# Changing a minibinder against a DinB family protein

A histidine near the C-terminus of the target, a DinB family protein from Acidobacteriota, sat where the first helix and the long loop of a 63-residue minibinder came together. All structures and binding effects described here were predicted by computation, and none was measured at the bench.

Target sequence: MSAYTQPTDVMLLQPERLADDLAQALDSALPLLRQITDLESQQPRESGKWSPRQIIGHLIDSACNNHQRFVRLQIDREIHLPGYKQAEWVAVQHYAERPWKDLLNLWEGLNRHLVHVIAHTQKPHLAHEWITPDRAWTLGFLIEDYIAHMGHHLLQILPE

Starting binder: MTEEEKRQFMIEFLKWLIRVPQEHPSPAPPSDDDDDDEPKLMTKEQYDRIMADLKRKLAKAEA

Computed backbone of the complex, before any changes:
Amino acid sequence: MSAYTQPTDVMLLQPERLADDLAQALDSALPLLRQITDLESQQPRESGKWSPRQIIGHLIDSACNNHQRFVRLQIDREIHLPGYKQAEWVAVQHYAERPWKDLLNLWEGLNRHLVHVIAHTQKPHLAHEWITPDRAWTLGFLIEDYIAHMGHHLLQILPE
Amino acid sequence: MTEEEKRQFMIEFLKWLIRVPQEHPSPAPPSDDDDDDEPKLMTKEQYDRIMADLKRKLAKAEA
Repeated sequence: MSAYTQPTDVMLLQPERLADDLAQALDSALPLLRQITDLESQQPRESGKWSPRQIIGHLIDSACNNHQRFVRLQIDREIHLPGYKQAEWVAVQHYAERPWKDLLNLWEGLNRHLVHVIAHTQKPHLAHEWITPDRAWTLGFLIEDYIAHMGHHLLQILPE
Repeated sequence: MTEEEKRQFMIEFLKWLIRVPQEHPSPAPPSDDDDDDEPKLMTKEQYDRIMADLKRKLAKAEA
């Protein structure tokens, strides 16, 4: 199956614009997320799906894992870190037992730091690569992917 | 927050989300499936479906 979208040429990426994109996602979503009550945050959208607390927990895990990638790829030209088992990570951390406000505060704090890190990324480092068994992914693409992945998960929480 | 303010934040979020795949044309939407955190590139069929759904949601919010 051939892919349709392709990574943006790293020479065209602007670290400050990427950081602004992440900041815009936070600024538009957080006011809405804060309107969700603590009780509502515990309710899965349907049986067998993650609750809002678990979805934010997954985004916390994504922030932590991508922080490692973003920082390491500014230091080394290539990294070989493994990926992570997303559902198992959510399950072992018991996010459903954490107050909604505490999860949102942690998630915001991690992402405001990532905005800072991305904004200060040196442009040549955007070409450094995470090497997986299947292919290589540039730092620039990983930042683009992080922002889009977060946006799509936030849509799963916010009312239609 | 008033209902109109919530609506405006939702409109801004949906506009942002529509723009991101066009300017950062990269990831498939997240799967509820187990597991793999490795990035995936979007097929044209996935892109068309996602964009149609987002535009429908935006039109509803703006109505």

That histidine was target His152. The binder's first helix lay across a largely hydrophobic helical surface beside it, the loop wrapped past it toward more polar residues, and a second helix followed. Each design below changed binder residues in the running best and was compared with it.

## Design 1: Lys6→Ile/Leu17→His

In the first helix, Lys6 rested against target Leu32 and Gln35, and Leu17 against target Gly151, His152 and Leu155. The modelled interface deteriorated sharply. The binder could not be placed reliably, so there were no new contacts to interpret. A polar histidine may have suited the greasy patch poorly, though neither change was tested alone.

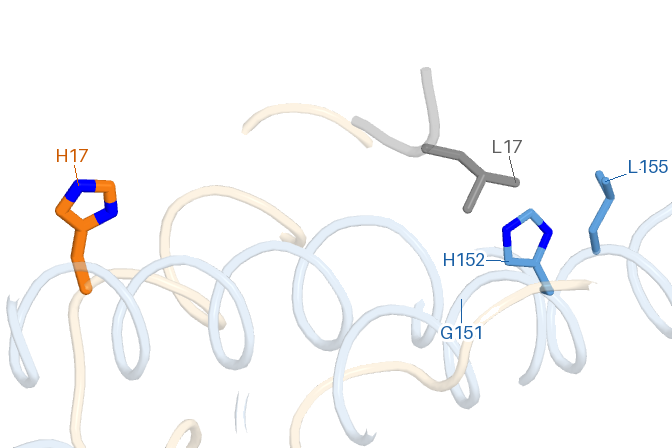
Leu17→His, overlaid on the earlier pose near target Gly151, His152 and Leu155, with the old side chain gray, the new one orange and target residues blue. These views use one predicted model apiece and draw its polar contacts as dashes; the text follows the consensus of the predictions, so the two can differ.

## Design 2: Val20→Tyr/Ser26→Asn/Lys44→Gln

Val20 in the first helix touched target Ala148, Ser26 in the loop met target Phe141, and Lys44 in the second helix met target Tyr4. The modelled interface improved greatly, and this became the running best.

Tyr20 spanned target Asp21, Ile147 and Ala148 and hydrogen-bonded to the backbone of target Glu144. Asn26 bonded to the backbone of target Thr5, while Gln44 stayed against Tyr4. Broader aromatic packing and the new hydrogen bonds probably helped, although their shares could not be separated.

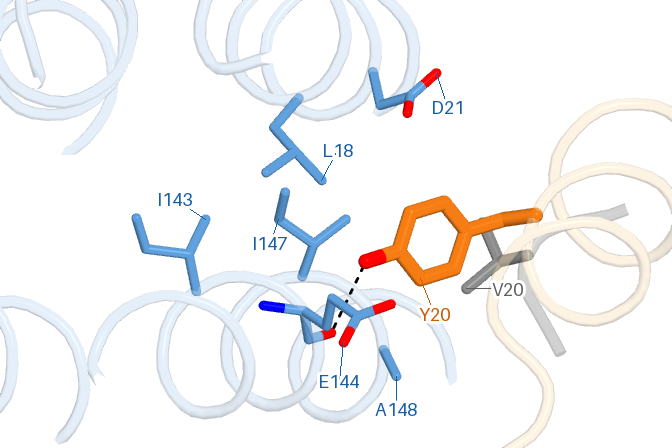
Val20→Tyr among target Asp21, Glu144, Ile147 and Ala148.

## Design 3: Arg19→Asp/Glu23→Pro/Pro39→Val

Arg19 formed a salt bridge with target Asp21 and a hydrogen bond with target Gln24. Glu23 sat near the same aspartate, and loop residue Pro39 lay on target Trp137, Phe141 and Asp145. A large deterioration of the modelled interface followed.

The binder shifted: Asp19 had no lasting partner, Pro23 met Phe141 and Asp145, and Val39 lost Asp145. Reversing a charge beside an aspartate and putting proline in a helix were both plausible causes.

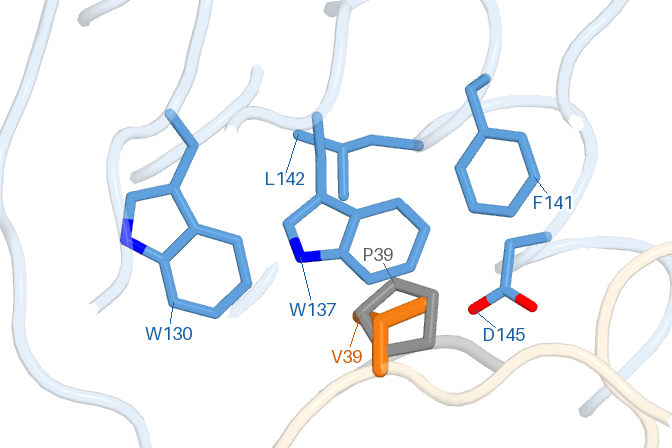
Pro39→Val beside target Trp137, Phe141 and Asp145.

## Design 4: Phe9→Leu/Leu14→His/Asp35→Tyr

In the first helix, Phe9 covered target Pro31 and Leu32, and Leu14 grazed target Leu155. Loop residue Asp35 hydrogen-bonded to the target backbone at Gln86 and Ala87. The modelled interface deteriorated. Leu9 kept the same partners and His14 stayed marginal, but Tyr35 lost the hydrogen bonds, which may have loosened the loop.

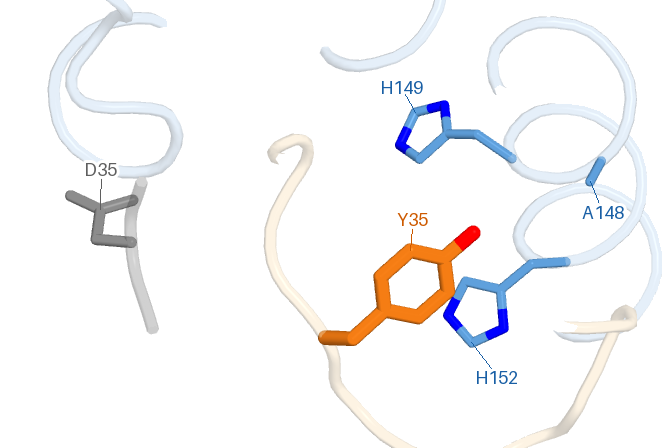
Asp35→Tyr near target Ala148, His149 and His152, with the old binder overlaid on the new pose.

## Design 5: Pro25→Ala/Pro27→Trp

In the loop, Pro25 touched target Tyr4, and Pro27 nestled among target Phe141, Glu144, Asp145 and Ala148. With both replaced, the modelled interface deteriorated. Ala25 moved to target Gln6 and Pro7, while Trp27, despite its size, kept only Ala148. Binder Glu38 and Leu41 also left target Trp137, suggesting that the prolines had helped shape the wider loop.

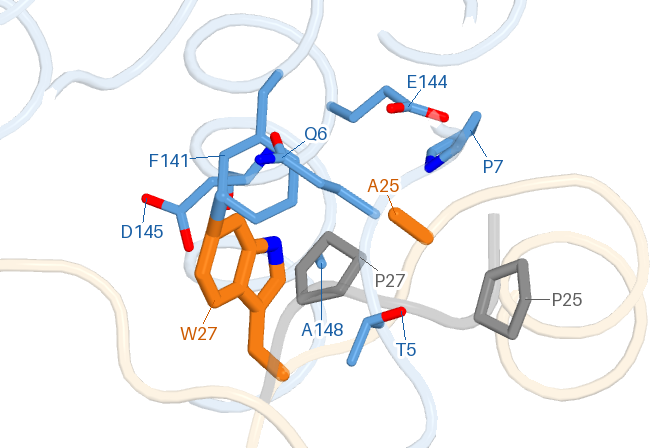
Pro25→Ala/Pro27→Trp with target Gln6, Pro7, Phe141 and Ala148.

## Design 6: Leu17→Met/Lys57→Arg

Leu17 lay against target Gly151 and Leu155, and Lys57 in the second helix touched target Glu160. The modelled interface improved, and both changes were carried into the new running best.

Met17 also reached target His152. Arg57 leaned on Leu155 and formed a salt bridge with Glu160, as did binder Arg56 and Lys60. A flexible hydrophobic side chain and better charge pairing could each have contributed.

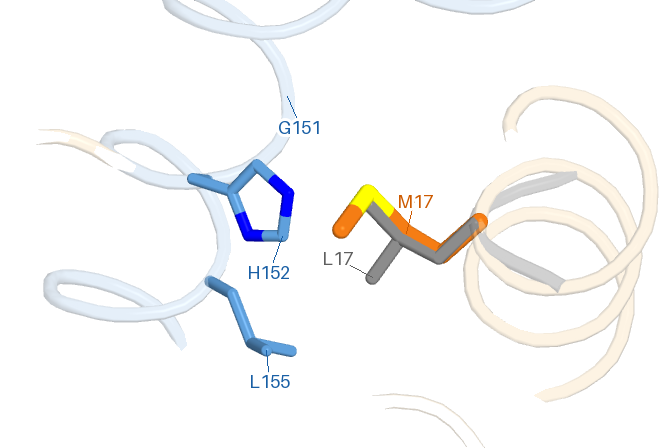
Leu17→Met beside target Gly151, His152 and Leu155.

## Design 7: Phe9→Tyr/Ile50→Thr

Phe9 covered target Ser28, Pro31 and Leu32, while Ile50 in the second helix pressed on target His152. Here the modelled interface deteriorated. Tyr9 retained the ring's partners, but Thr50 made no persistent contact, and binder Met17 lost His152 too. Thinner hydrophobic cover on that histidine was the likelier cause.

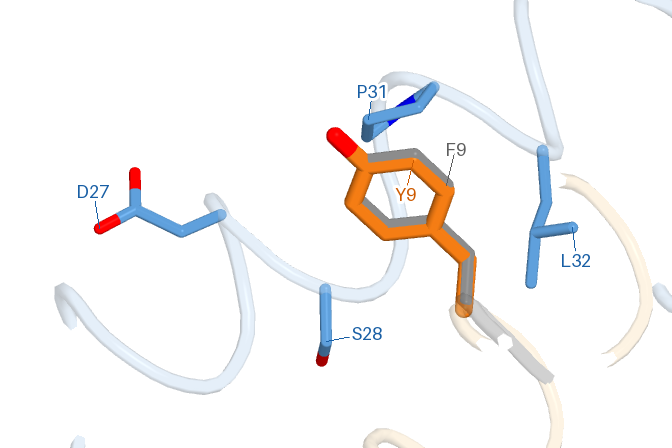
Phe9→Tyr against target Ser28, Pro31 and Leu32.

## Design 8: Phe9→Tyr/Asp36→Ser/Ile50→Thr

The same changes, at the positions facing target Leu32 and His152, were joined by one at Asp36, whose backbone bonded to target Gln86. The result was a deterioration of the modelled interface. Ser36 preserved that bond and Tyr9 its packing, but Thr50 only brushed His152, again suggesting that threonine was too small or too polar there.

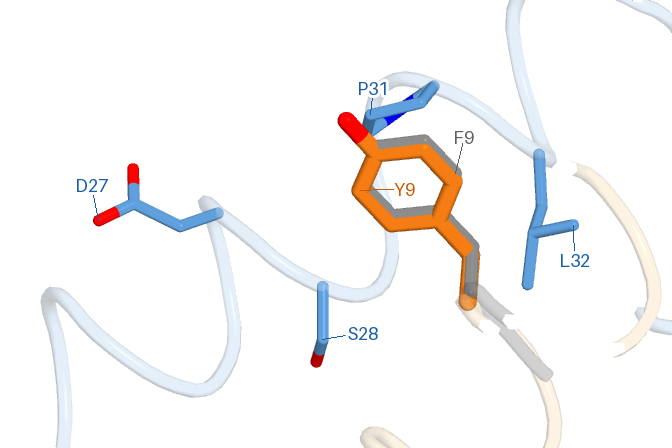
Phe9→Tyr with target Asp27, Ser28, Pro31 and Leu32.

## Design 9: Pro25→Asn/Gln44→Leu

Pro25 and Gln44 both touched target Tyr4, the glutamine also through a hydrogen bond. The modelled interface deteriorated.

Asn25 gained hydrogen bonds to target Gln6 and Glu144, and Leu44 made a backbone bond to target Ser2. However, both left Tyr4, binder Asn26 lost its bond to target Thr5, and binder Pro27 lost some packing. The new bonds apparently did not repay the rearrangement.

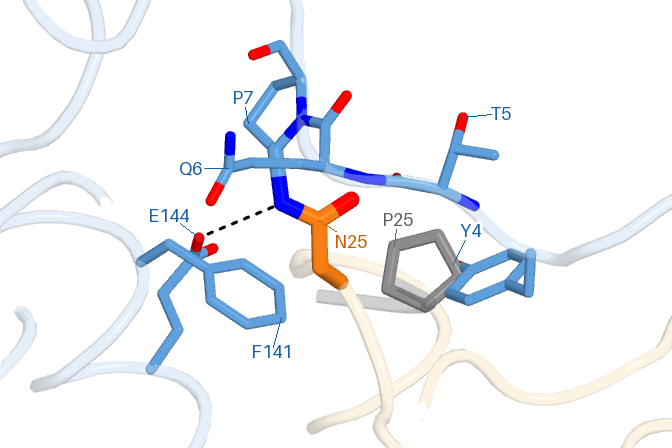
Pro25→Asn among target Tyr4, Thr5, Gln6, Phe141 and Glu144.

## Design 10: Phe9→Tyr/Glu12→Ala/Met42→Gln

Phe9 sat on target Ser28, Pro31 and Leu32, and nearby Glu12 skimmed Ser28. Loop residue Met42 held target Tyr4 through packing and a backbone bond. The modelled interface held about level, so the running best stayed. Tyr9 and Ala12 reproduced the old contacts. Gln42 lost its hold, and the contacts did not explain why that cost so little.

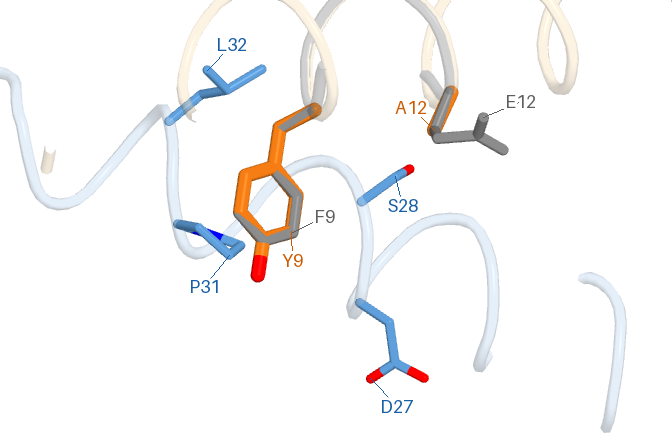
Phe9→Tyr/Glu12→Ala near target Ser28, Pro31 and Leu32.

## Design 11: Phe9→Tyr/Glu12→Ala/Gln22→Glu

The changes at Phe9 and Glu12, beside target Ser28, came this time with one at Gln22, a first-helix residue without a regular target partner. The modelled interface was essentially unchanged, and nothing was carried forward. Tyr9 packed as phenylalanine had, Ala12 remained peripheral and Glu22 stayed unengaged, which probably explained the tolerance.

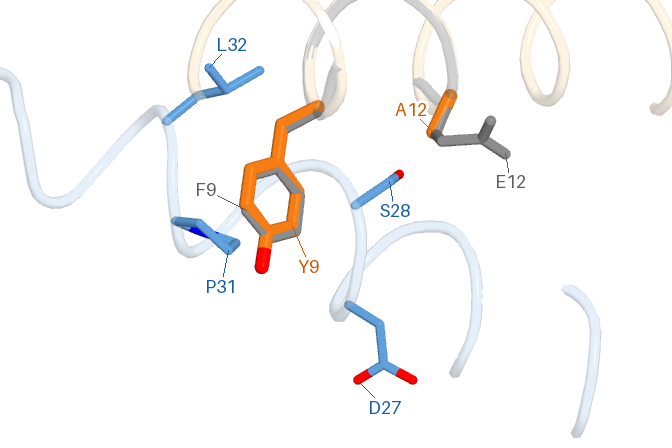
Phe9→Tyr/Glu12→Ala alongside target Asp27, Ser28, Pro31 and Leu32.

## Design 12: Lys6→Ala/Phe13→Tyr/Leu41→Ala

Lys6 touched target Gln35, and Phe13 sat among target Ala29, Leu154, Leu155 and Leu158. In the loop, Leu41 bridged target Tyr4, Thr5, Gln6, Trp137 and Phe141. The modelled interface deteriorated severely.

Ala6 made only glancing contact, Tyr13 hydrogen-bonded to the backbone of Leu154 and Leu155, and Ala41 reached only target Ser2. Removing the leucine bridge and adding a hydroxyl to a hydrophobic site may both have hurt.

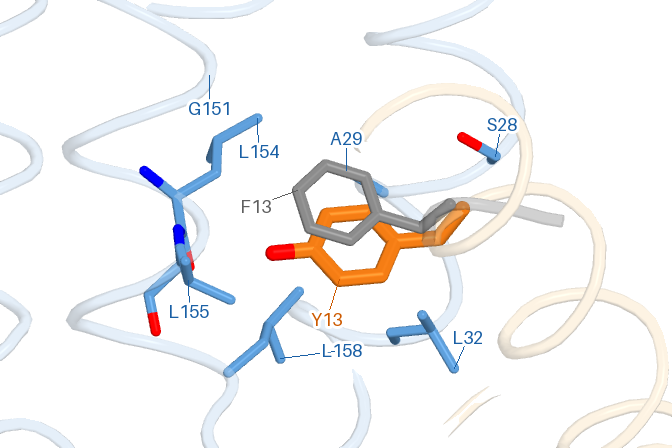
Phe13→Tyr among target Ala29, Leu32, Leu154, Leu155 and Leu158.

## Design 13: Glu23→Lys/Asp37→Glu

Glu23 paired with target Arg17, although it lay near the like charge of target Asp21. Loop residue Asp37 paired with target Arg69 and hydrogen-bonded to the backbone of target Tyr84. These changes brought a steep deterioration in the modelled interface.

Lys23 lost its salt bridge and only grazed target Thr8. Glu37 kept Arg69 but lost the side-chain bond to Tyr84. Charge probably mattered at the former position and length at the latter.

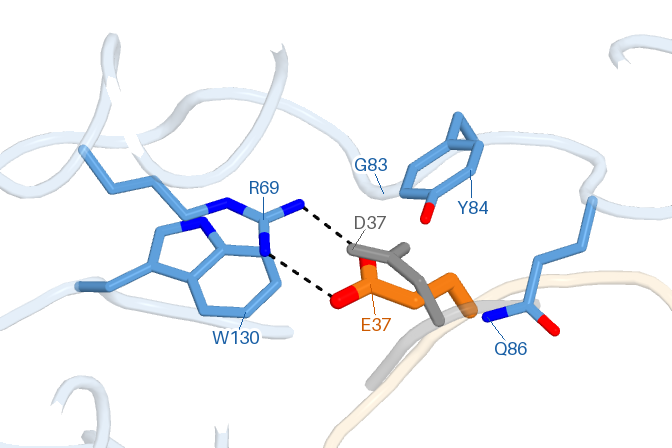
Asp37→Glu beside target Arg69, Gly83, Tyr84 and Gln86.

## Design 14: Glu12→Asp/Met17→Lys/Asn26→Phe

Glu12 skimmed target Ser28, and Met17 covered target Gly151, His152 and Leu155. Asn26 bonded to target Thr5 while touching target Pro7 and Phe141. The modelled interface deteriorated.

Asp12 stayed peripheral. Lys17 hydrogen-bonded to His152 but left Leu155, and Phe26 lay against Thr5 and His152. Likely costs were a charge on a hydrophobic patch and a ring unable to replace asparagine's hydrogen bond.

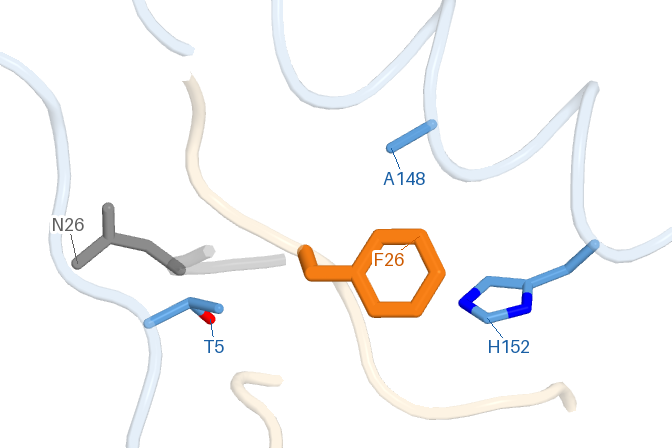
Asn26→Phe near target Thr5, Ala148 and His152, with the old binder overlaid on the new pose.

## Design 15: Phe9→Tyr/Met10→Ala/Ile50→Val

Phe9 and Met10 both rested on target Leu32, and Ile50 on target His152. Relative to the running best, the modelled interface deteriorated. Tyr9 held its place, but Ala10 hardly reached Leu32 and Val50 lost His152. Shortening these hydrophobic side chains probably left gaps.

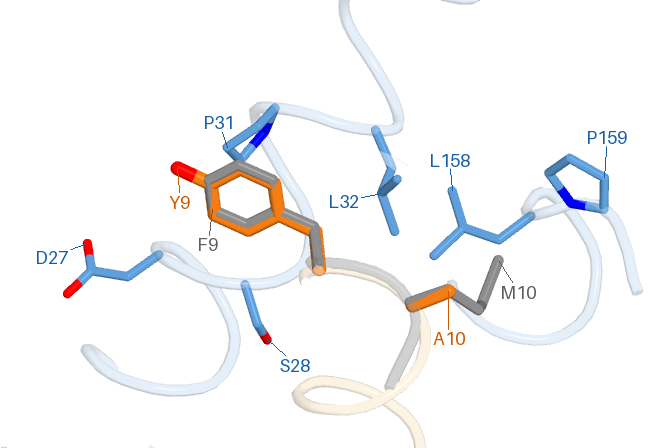
Phe9→Tyr/Met10→Ala near target Pro31, Leu32, Leu158 and Pro159.

## Design 16: Arg19→Lys/His24→Ser/Ala28→Glu

Arg19 hydrogen-bonded to target Gln24. In the loop, His24 lay against and bonded to target Glu144, while Ala28 brushed target Asp145. The modelled interface deteriorated by a wide margin. Lys19 made only faint contact, and Ser24 and Glu28 had no stable partners. The lost hydrogen bonds were a likely cause, perhaps compounded by another carboxylate near an acidic surface.

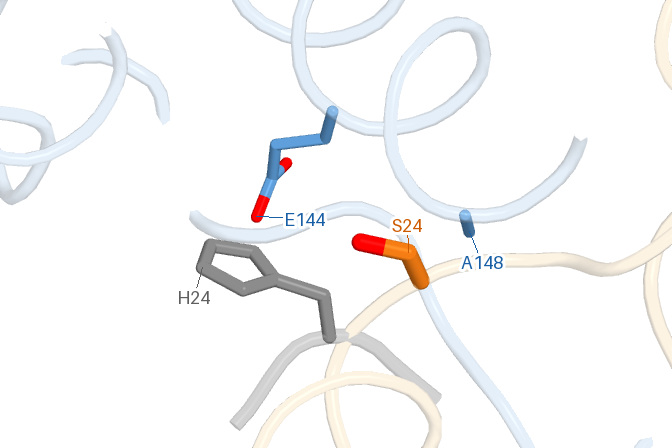
His24→Ser near target Glu144 and Ala148, with the old binder overlaid on the new pose.

## Design 17: Phe9→Pro/Arg57→Met

Phe9 covered target Ser28, Pro31 and Leu32, while Arg57 touched target Leu155 and paired with target Glu160. The modelled interface deteriorated. Pro9 kept only Leu32, and Met57 only Leu155. Reduced packing and the missing salt bridge could account for this, and proline may also have distorted the helix.

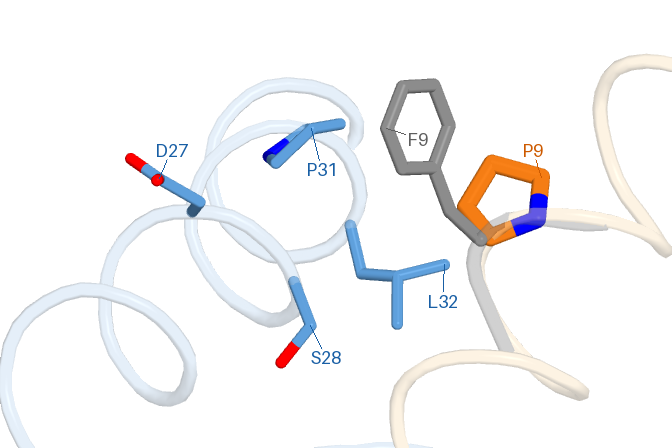
Phe9→Pro beside target Ser28, Pro31 and Leu32.

## Design 18: Phe13→Met/Pro30→Ala/Lys40→Leu

Phe13 sat among target Ala29, Leu154, Leu155 and Leu158. In the loop, Pro30 lay against target His149, His152 and His153, and Lys40 grazed target Phe141 and Asp145. With these replaced, the modelled interface deteriorated.

Met13 gained target Ala25 and Ser28 but left Leu155, and neither Ala30 nor Leu40 stayed in contact. Uncovering the histidines and giving up a rigid aromatic ring were both reasonable explanations.

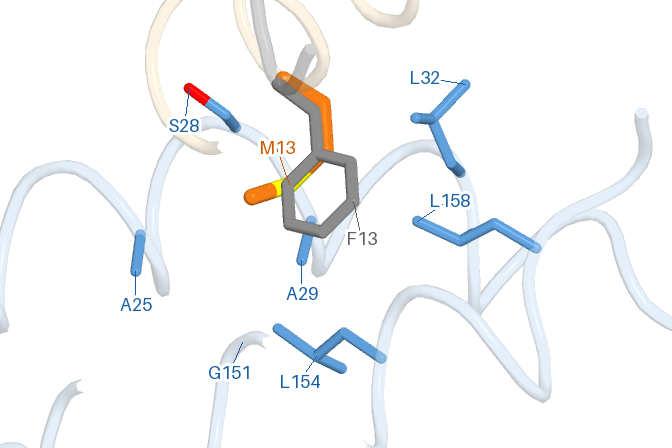
Phe13→Met among target Ala25, Ser28, Ala29, Leu154 and Leu158.

## The best design overall

Design 6 finished on top, carrying Leu17→Met/Val20→Tyr/Ser26→Asn/Lys44→Gln/Lys57→Arg. Its modelled interface was greatly improved over the start and was predicted with confidence.

Final binder: MTEEEKRQFMIEFLKWMIRYPQEHPNPAPPSDDDDDDEPKLMTQEQYDRIMADLKRRLAKAEA

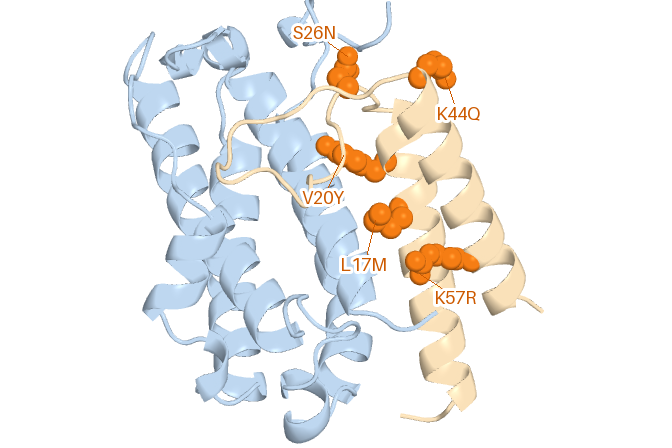
The whole final complex, with the target pale blue, the binder pale orange and side chains that differ from the start as orange spheres.

## What this target wants from a binder

Because changes always came in groups, the preferences at single positions are inferences. Along the binder's first helix, the predictions favored substantial hydrophobic side chains: an aromatic ring at position 9, Met10, Phe13 and Met17. Tyr20 combined broad packing with a hydrogen bond to the target backbone, as did Trp16, which was never varied. Arg19 and Glu23 suited the polar edge around target Gln24 and Arg17.

In the binder's loop, the predictions favored prolines at 25, 27, 30 and 39, hydrogen bonding from His24 and Asn26, aspartates at 35 and 37, and the bulk of Leu41. In the second helix, they favored Gln44 beside target Tyr4, Ile50 against target His152, and positive residues, including Arg57, around target Glu160.

Binder positions 12, 22 and 42 appeared tolerant of the replacements tried. The predictions disfavored designs that shortened well-packed hydrophobic side chains, put histidine or lysine at position 17, reversed the charge at 19 or 23, introduced proline into the first helix, or removed it from the loop.